# Interface edits in a nanobody designed against ZapA

The target surface covered by the nanobody consisted of two helical stretches and a short loop between them, with a mixture of charged, polar and hydrophobic side chains. The target was cell division protein ZapA from Tellurirhabdus, and the sequence used may represent only one domain of it.

Target sequence: MGEPLSITIRIAGREYPVRVPAEEEFYLREAARIVNERMKIHRENGWHEDHSILSLVALESVVARLKGEDYANELQKMVAERLTRVDRLVSPVLPH

Starting nanobody (VHH) sequence: EVQLVESGGGLVQAGGSLRLSCVASGIISALTMYAWYRQPPGNERDWVATIFLEITKYADSVKGRFTVSRDNAKNTLYLQMNSLEPEDTATYYCWDAYNQIWGQGTLVTVSS

Predicted starting complex, target first:
């Protein structure tokens, strides 16, 4: 059990010192990198105010999360269906 | 996968109008930000216009002359170009900002 890490996350030119479990560091750093990348893209495409840009990035991020949840749910359904079909094919030949 | 195909380019006299189309194939999100860029001969690509959720943004050089719009039922992005000037001569590209995918481009030539 490792101690929490003290890291600093930079988003939109602001720094956020945080303490996080070691297993979460990668996701926080990667999320911050993606947010800053998306903000840069919006600035290059006609958006100038950070509040507006962050609102758009937040919207994109939540949409991506919702779609990811839908994909995971669909995958779980597909796996369950395949397991049911295998069970029907195998059940008549299995000994007691 | 998404593919973008532009059309509608051609030769036009100064002061004239053209409408460019960009047809997106594949599964398209209404939340995708689309942009038009242009590359004048021998120069870098320049941003022209953006549309996202019915919000439009324009480069200063085209404000009041160009209008970007979309038809979600047809998965088509449009650029209406009015009052064309020789300086508008370029290859025009549509761009999907979310997937970072470019179309192949359509040439617009504006003669004096």

Nothing was measured in the laboratory, and every structure and effect was a computational prediction. Residues were numbered sequentially along each chain, not by an antibody scheme. Each mutant was built from and compared with the parent, meaning the best design at that point.

## CDR3 and the first target helix

The predicted effect of Y98E and Q100K on binding was positive. The starting design could not be placed reliably on ZapA, whereas this mutant adopted a defined pose. In CDR3, K100 formed a salt bridge with target E37, and E98 lay just within reach of target R38. Both new charges complemented their neighbors on the helix, which may have helped orient the binder, although their contributions were not separated. Both edits were carried forward.

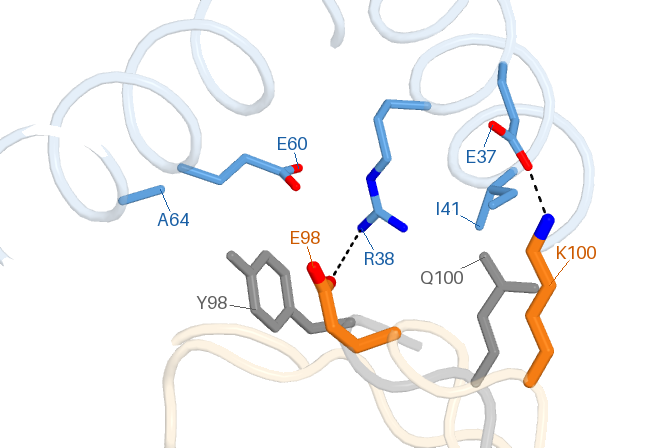
Q100K and Y98E are shown with target E37, R38, I41, E60 and A64, with old side chains in gray, new ones in orange and target residues in blue. Dashes in these pictures mark polar contacts in a single prediction; the text follows the consensus of the predictions, so the two can differ.

## CDR1, CDR2 and the surface around the target loop

With L53Y and K57N introduced into CDR2, the predicted affinity for the target fell. In the parent, L53 grazed target L56 and L59, while K57 rested against G46 and W47 of the target loop. The mutant had no reliable pose. Asparagine lacks the long aliphatic stem that lysine can lay against a tryptophan ring, and tyrosine is bulkier than leucine, so either edit could have been responsible.

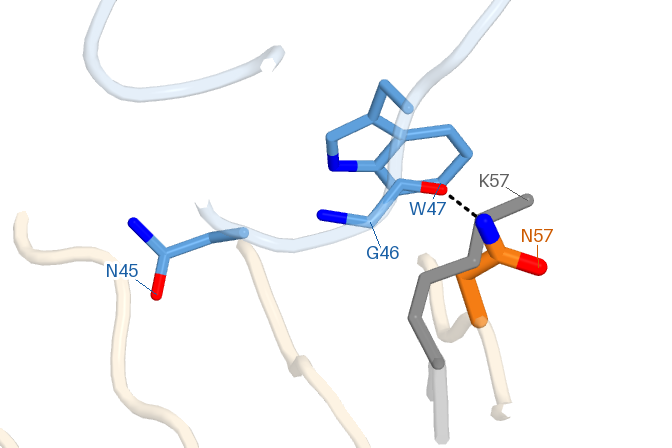
K57N is shown with target N45, G46 and W47.

K57L alone likely disfavored complex formation, and strongly. The parent's lysine had lain along target G46 and W47, but with leucine the binder could no longer be placed with confidence. Hydrophobicity was evidently insufficient here, suggesting that lysine's reach, flexibility or charge mattered. K57 was retained.

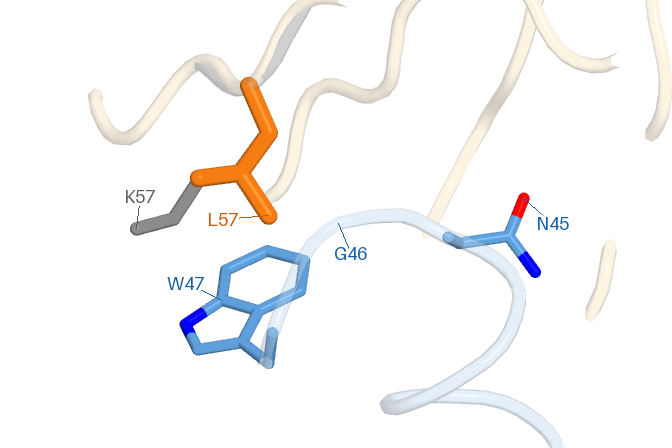
K57L is overlaid on the parent's pose, with target N45, G46 and W47.

The computed effect of L31Y and W95Y on binding was negative. L31 in CDR1 had made marginal contact with target V63 and K67, and W95 in CDR3 had packed against target I41. The mutant's position on ZapA was uncertain. A smaller, more polar ring at position 95 may have covered the isoleucine less well, but the added bulk at position 31 could also have interfered. Neither edit was kept.

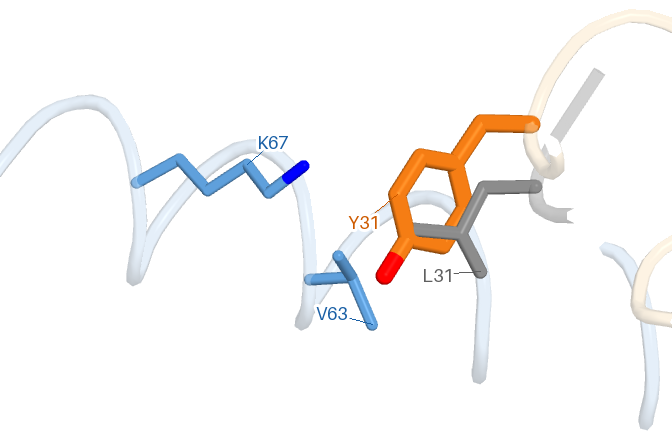
L31Y is shown with target V63 and K67.

With M33L and A97S introduced, the modelled affinity rose. M33 in CDR1 had contacted target I41, H42, N45 and W47, of which L33 retained H42 and N45. S97 in CDR3 only brushed target R38 and I41, as the alanine had. These contacts did not explain the gain, although the less flexible leucine may have been easier to hold in place. This mutant became the parent.

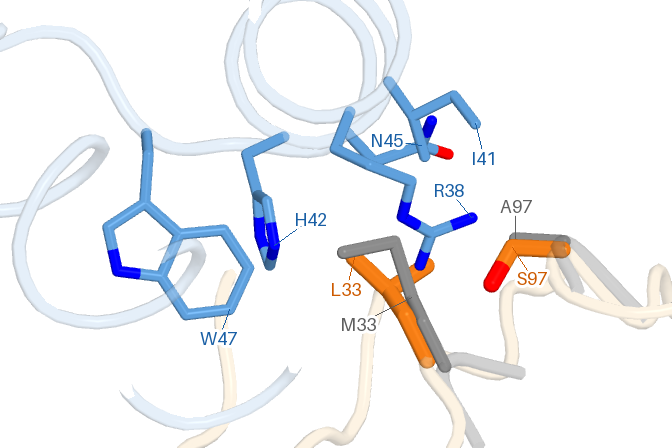
M33L and A97S are shown with target R38, I41, H42, N45 and W47.

Together, T50V and F52T were predicted to disfavor complex formation strongly. In the parent's CDR2, T50 hydrogen-bonded to the backbone of target N45 and packed against N45 and W47, while F52 spanned target H42, W47, L56 and E60. Valine resembles threonine in shape but has no hydroxyl for that bond, and threonine fills much less space than phenylalanine. Either loss could explain why no dependable pose emerged, and the parent was kept.

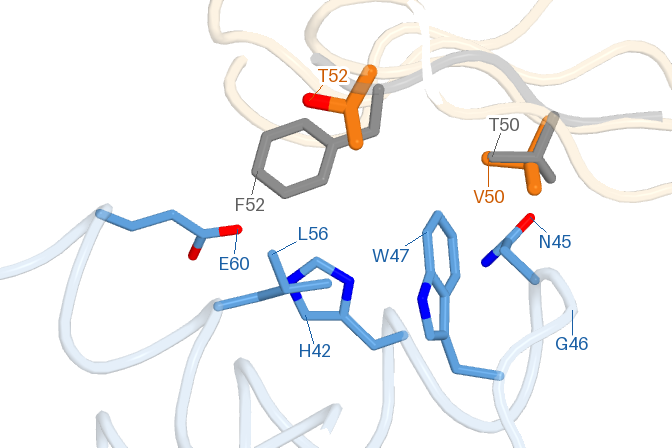
F52T and T50V are overlaid on the parent's pose, with target H42, N45, G46, W47, L56 and E60.

The predicted effect of L31M and T50I was strongly negative. Binder L31 had rested on target V63, and binder T50 had bonded to the backbone of target N45. The mutant lacked a well-defined binding mode and was discarded. Isoleucine, like valine, removed the hydroxyl at position 50. This suggested that the hydrogen bond mattered, although neither replacement was tested alone.

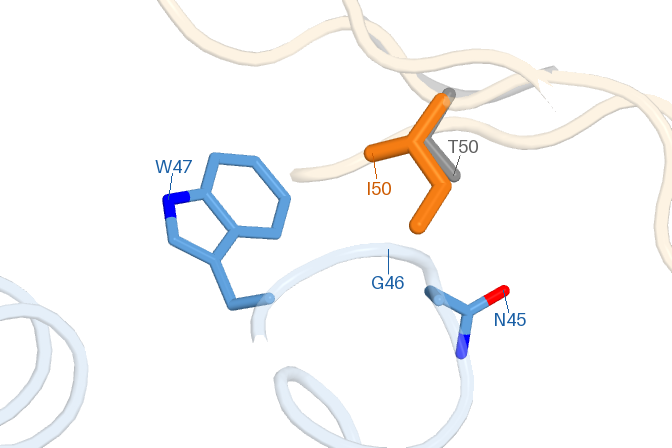
T50I is overlaid on the parent's pose, with target N45, G46 and W47.

With K57Y and S97N introduced, the computed affinity fell sharply. The parent's K57 had packed on target G46 and W47, and its S97 had lightly touched target R38 and I41. No trustworthy pose remained, and both edits were dropped. A rigid ring may have been another poor substitute for the flexible lysine, though the larger asparagine at position 97 could also have crowded the target helix.

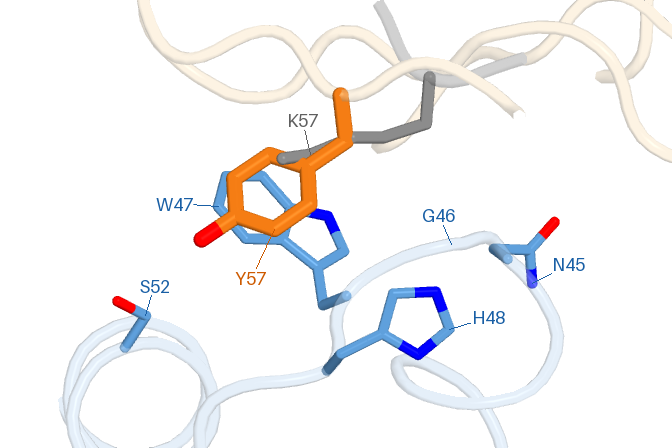
K57Y is shown with target N45, G46, W47, H48 and S52.

## The second target helix and the patch around target N45

L53K on its own likely disfavored complex formation by a wide margin. Binder L53 had made only glancing contact with target L56 and L59, yet the lysine mutant could not be positioned reliably. A charge beside two leucines may have lost contact with water without gaining a partner, which would explain why so light a contact was sensitive to chemistry. L53 was retained.

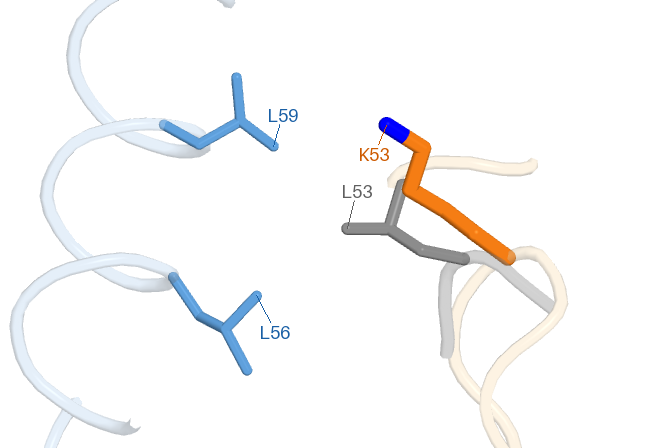
L53K is overlaid on the parent's pose, with target L56 and L59.

The modelled effect of A35G, L53G and S97T on binding was strongly negative. All three parent residues had touched the target lightly: A35 in CDR1 at target N45, L53 at target L56 and L59, and S97 at target R38 and I41. The mutant gave no convincing pose and was set aside. The glycines removed side chains and may have loosened the backbone, while threonine added a branch, but no single cause could be assigned.

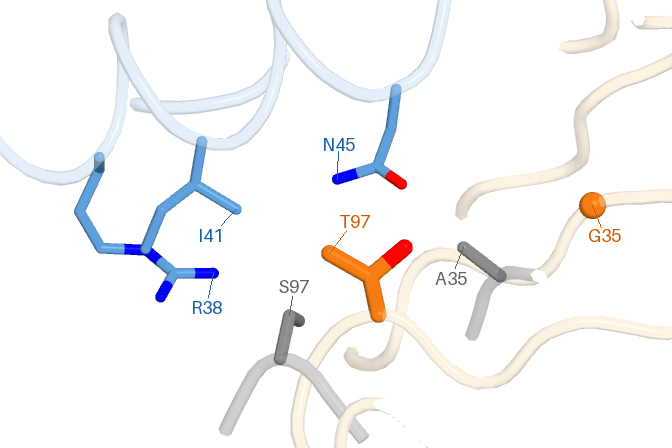
S97T and A35G are shown with target R38, I41 and N45.

With Y34L, F52M and I55M introduced, the predicted affinity rose. Position 34 in CDR1 had no consistent target contact before or after. In CDR2, M52 kept the contacts with target H42, L56 and E60 but gave up target W47, while M55 stayed on that tryptophan and also reached target L56. Elsewhere, binder L31 gained packing on target L59 and E60, and binder S97 gained a backbone hydrogen bond to target R38. The flexible methionines may have let the binder settle against the second helix, although an indirect effect of Y34L was also possible. All three edits entered the parent.

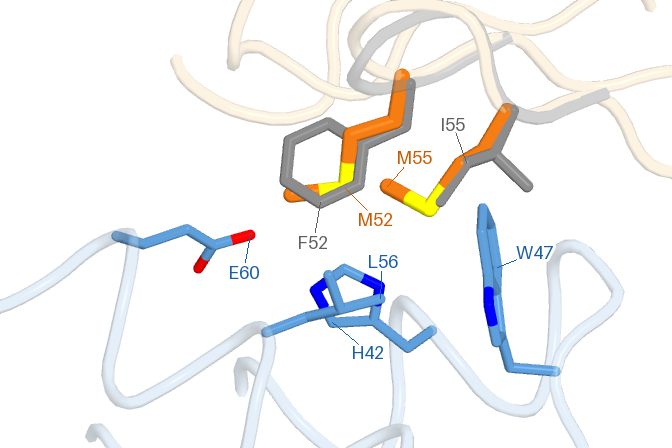
F52M and I55M are shown with target H42, W47, L56 and E60.

The paired reversions L33M and M52F likely disfavored complex formation. Binder M33 contacted target H42, N45 and W47, just as L33 did in this parent. Binder F52 packed on target W47 and L56 but lacked the methionine's contacts with H42 and E60. Binder T50 gained a hydrogen bond to target N45, whereas binder L31 lost its packing on target L59 and E60. The pattern suggested a poorer fit along the second helix, and neither reversion was kept.

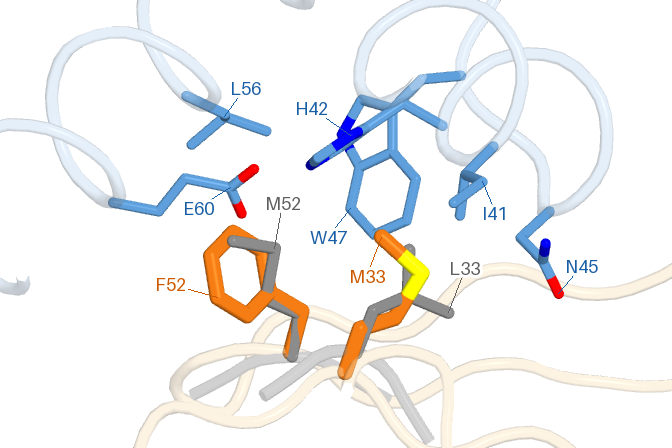
L33M and M52F are shown with target I41, H42, N45, W47, L56 and E60.

## The CDR3 edge and the center of the interface

The predicted effect of N99E on binding was about neutral. Neither side chain at this CDR3 position made a persistent target contact. Nearby, binder E98 gained a salt bridge with target R38, while binder S97 lost its backbone hydrogen bond to the same arginine. The two changes may have offset each other, and the parent kept N99.

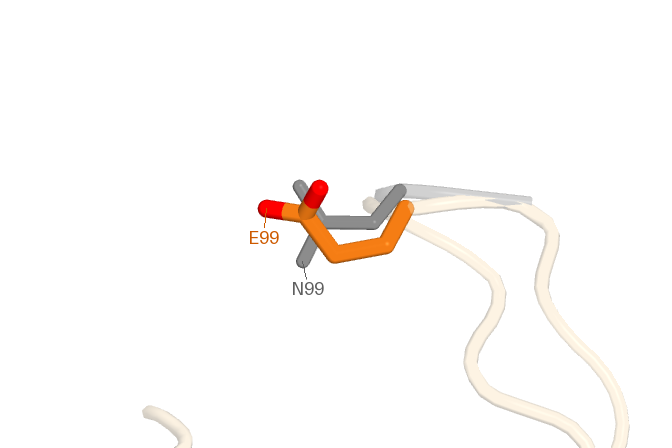
N99E is shown with no target residue close enough to be drawn.

With A35D introduced, the expected affinity fell steeply. The parent's alanine had sat at the limit of contact with target N45, and the mutant could not be placed with any certainty. Aspartate is larger and charged, and the site probably lacked the room or the water access to accommodate it. A35 was retained.

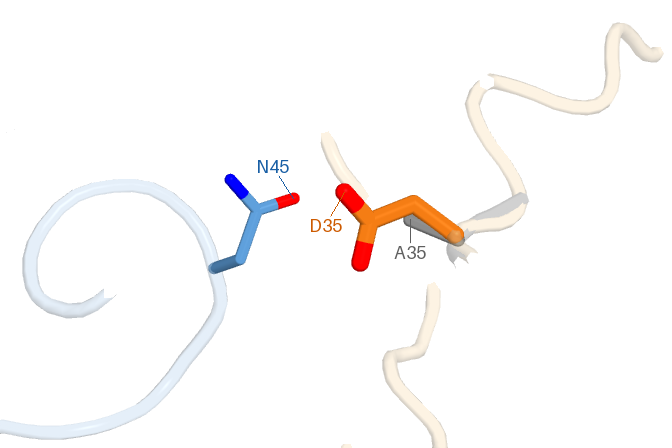
A35D is overlaid on the parent's pose, with target N45.

M52Q likely favored complex formation. Where the binder's methionine had packed against target H42, L56 and E60, glutamine formed hydrogen bonds to H42 and E60. Framework Y37 of the binder also gained packing on target N45, while binder T50 lost contact with target W47. Glutamine has about the reach of methionine but ends in an amide that can both donate and accept hydrogen bonds, which plausibly suited these two polar partners better. The gain was attributable to this single edit, which was carried forward.

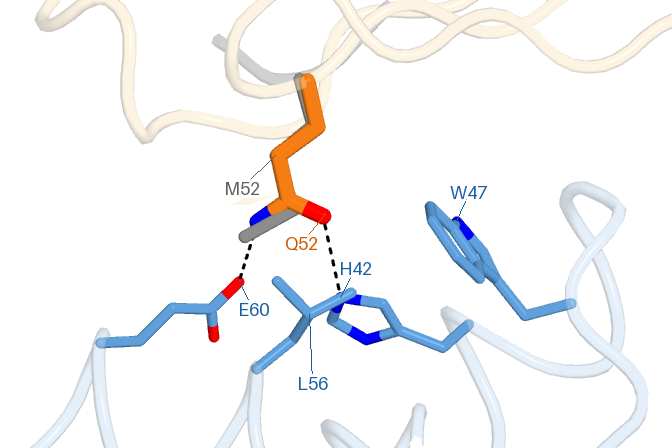
M52Q is shown with target H42, W47, L56 and E60.

The computed effect of L33K on binding was strongly negative. Binder L33 had packed against target H42 and N45, and the lysine mutant had no settled pose. Although those neighbors were polar, neither offered a negative charge, so enclosing a lysine against them was probably costly. The parent kept L33.

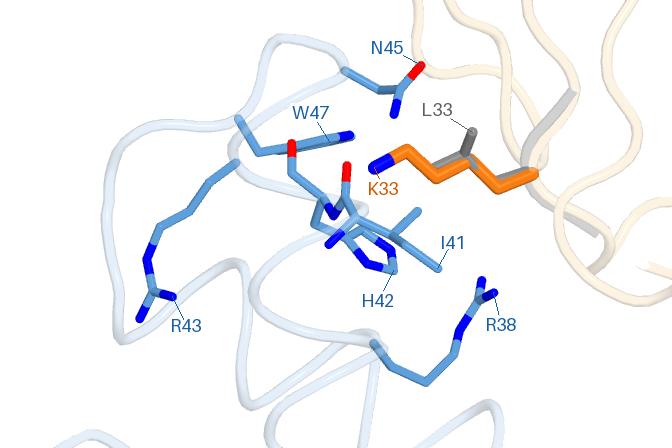
L33K is overlaid on the parent's pose, with target R38, I41, H42, R43, N45 and W47.

With S29Y, L33G and W95F introduced, the predicted affinity fell substantially. Y29 in CDR1 merely grazed target K67, as the serine had. G33 lost the leucine's packing on target H42 and N45, and F95 only skimmed target I41 and N45, where the tryptophan had packed on I41. Binder Q52 also lost its hydrogen bond to target H42, and binder M55 and Y37 lost their packing on target L56 and N45, respectively.

New contacts did not compensate: binder Y37 and W47 hydrogen-bonded to the backbones of target E44 and N45, respectively, and binder K100 packed on target I41. The smaller side chains at positions 33 and 95 may have left a gap that shifted the interface, though the edits were not separated. None was kept.

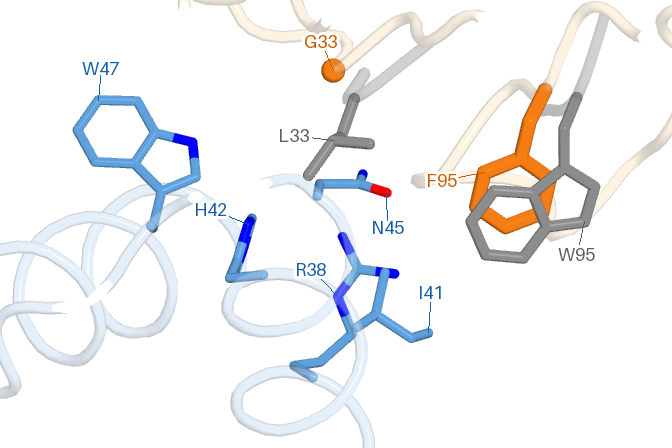
L33G and W95F are shown with target R38, I41, H42, N45 and W47.

## The whole interface

The best design overall was the mutant produced by M52Q. Relative to the start, it carried M33L, Y34L, F52Q, I55M, A97S, Y98E and Q100K. Its predicted binding was far better, and its interface was modelled with confidence.

Final nanobody sequence: EVQLVESGGGLVQAGGSLRLSCVASGIISALTLLAWYRQPPGNERDWVATIQLEMTKYADSVKGRFTVSRDNAKNTLYLQMNSLEPEDTATYYCWDSENKIWGQGTLVTVSS

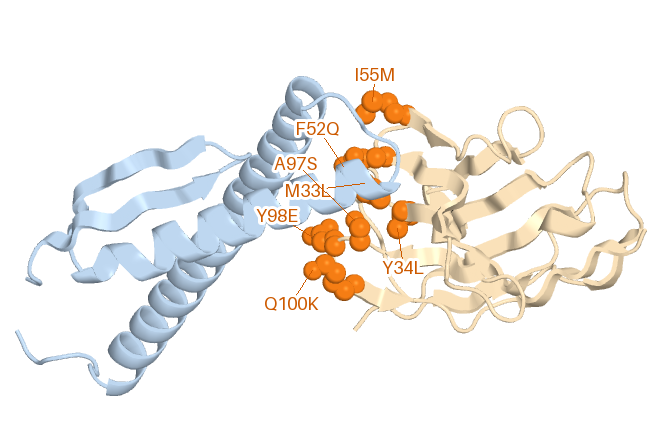
The whole final complex is shown with the target in pale blue, the binder in pale orange and the side chains that differ from the start as orange spheres.

At the center of the site, the predictions favored leucine at binder position 33, against target H42 and N45, and glutamine at position 52, hydrogen-bonded to target H42 and E60. Target N45 was also held by hydrogen bonds from binder T50 and Y37 and by packing from the binder's framework W47. Along the target loop, the preferred residue at binder position 57 was a long, flexible lysine.

On the second helix, the predictions favored nonpolar side chains: binder L31 on target L59, E60 and V63, binder L53 near target L56 and L59, and binder M55 bridging target L56 and W47. On the first helix, they favored designs with a large aromatic W95 on target I41, a small S97 hydrogen-bonded to target R38, and a positive K100 opposite target E37. Several of these preferences, like that for T50, rested only on combined edits.

The clearest changes to avoid, according to the predictions, were lysine at binder position 33 or 53, aspartate at 35 and leucine at 57, each strongly unfavorable alone. Combined edits also argued against removing the hydroxyl at 50 or shrinking the side chains at 33 and 95. Overall, the predictions favored a binder that met the center of this surface with uncharged, well-fitting side chains and placed complementary charges near target E37 and R38.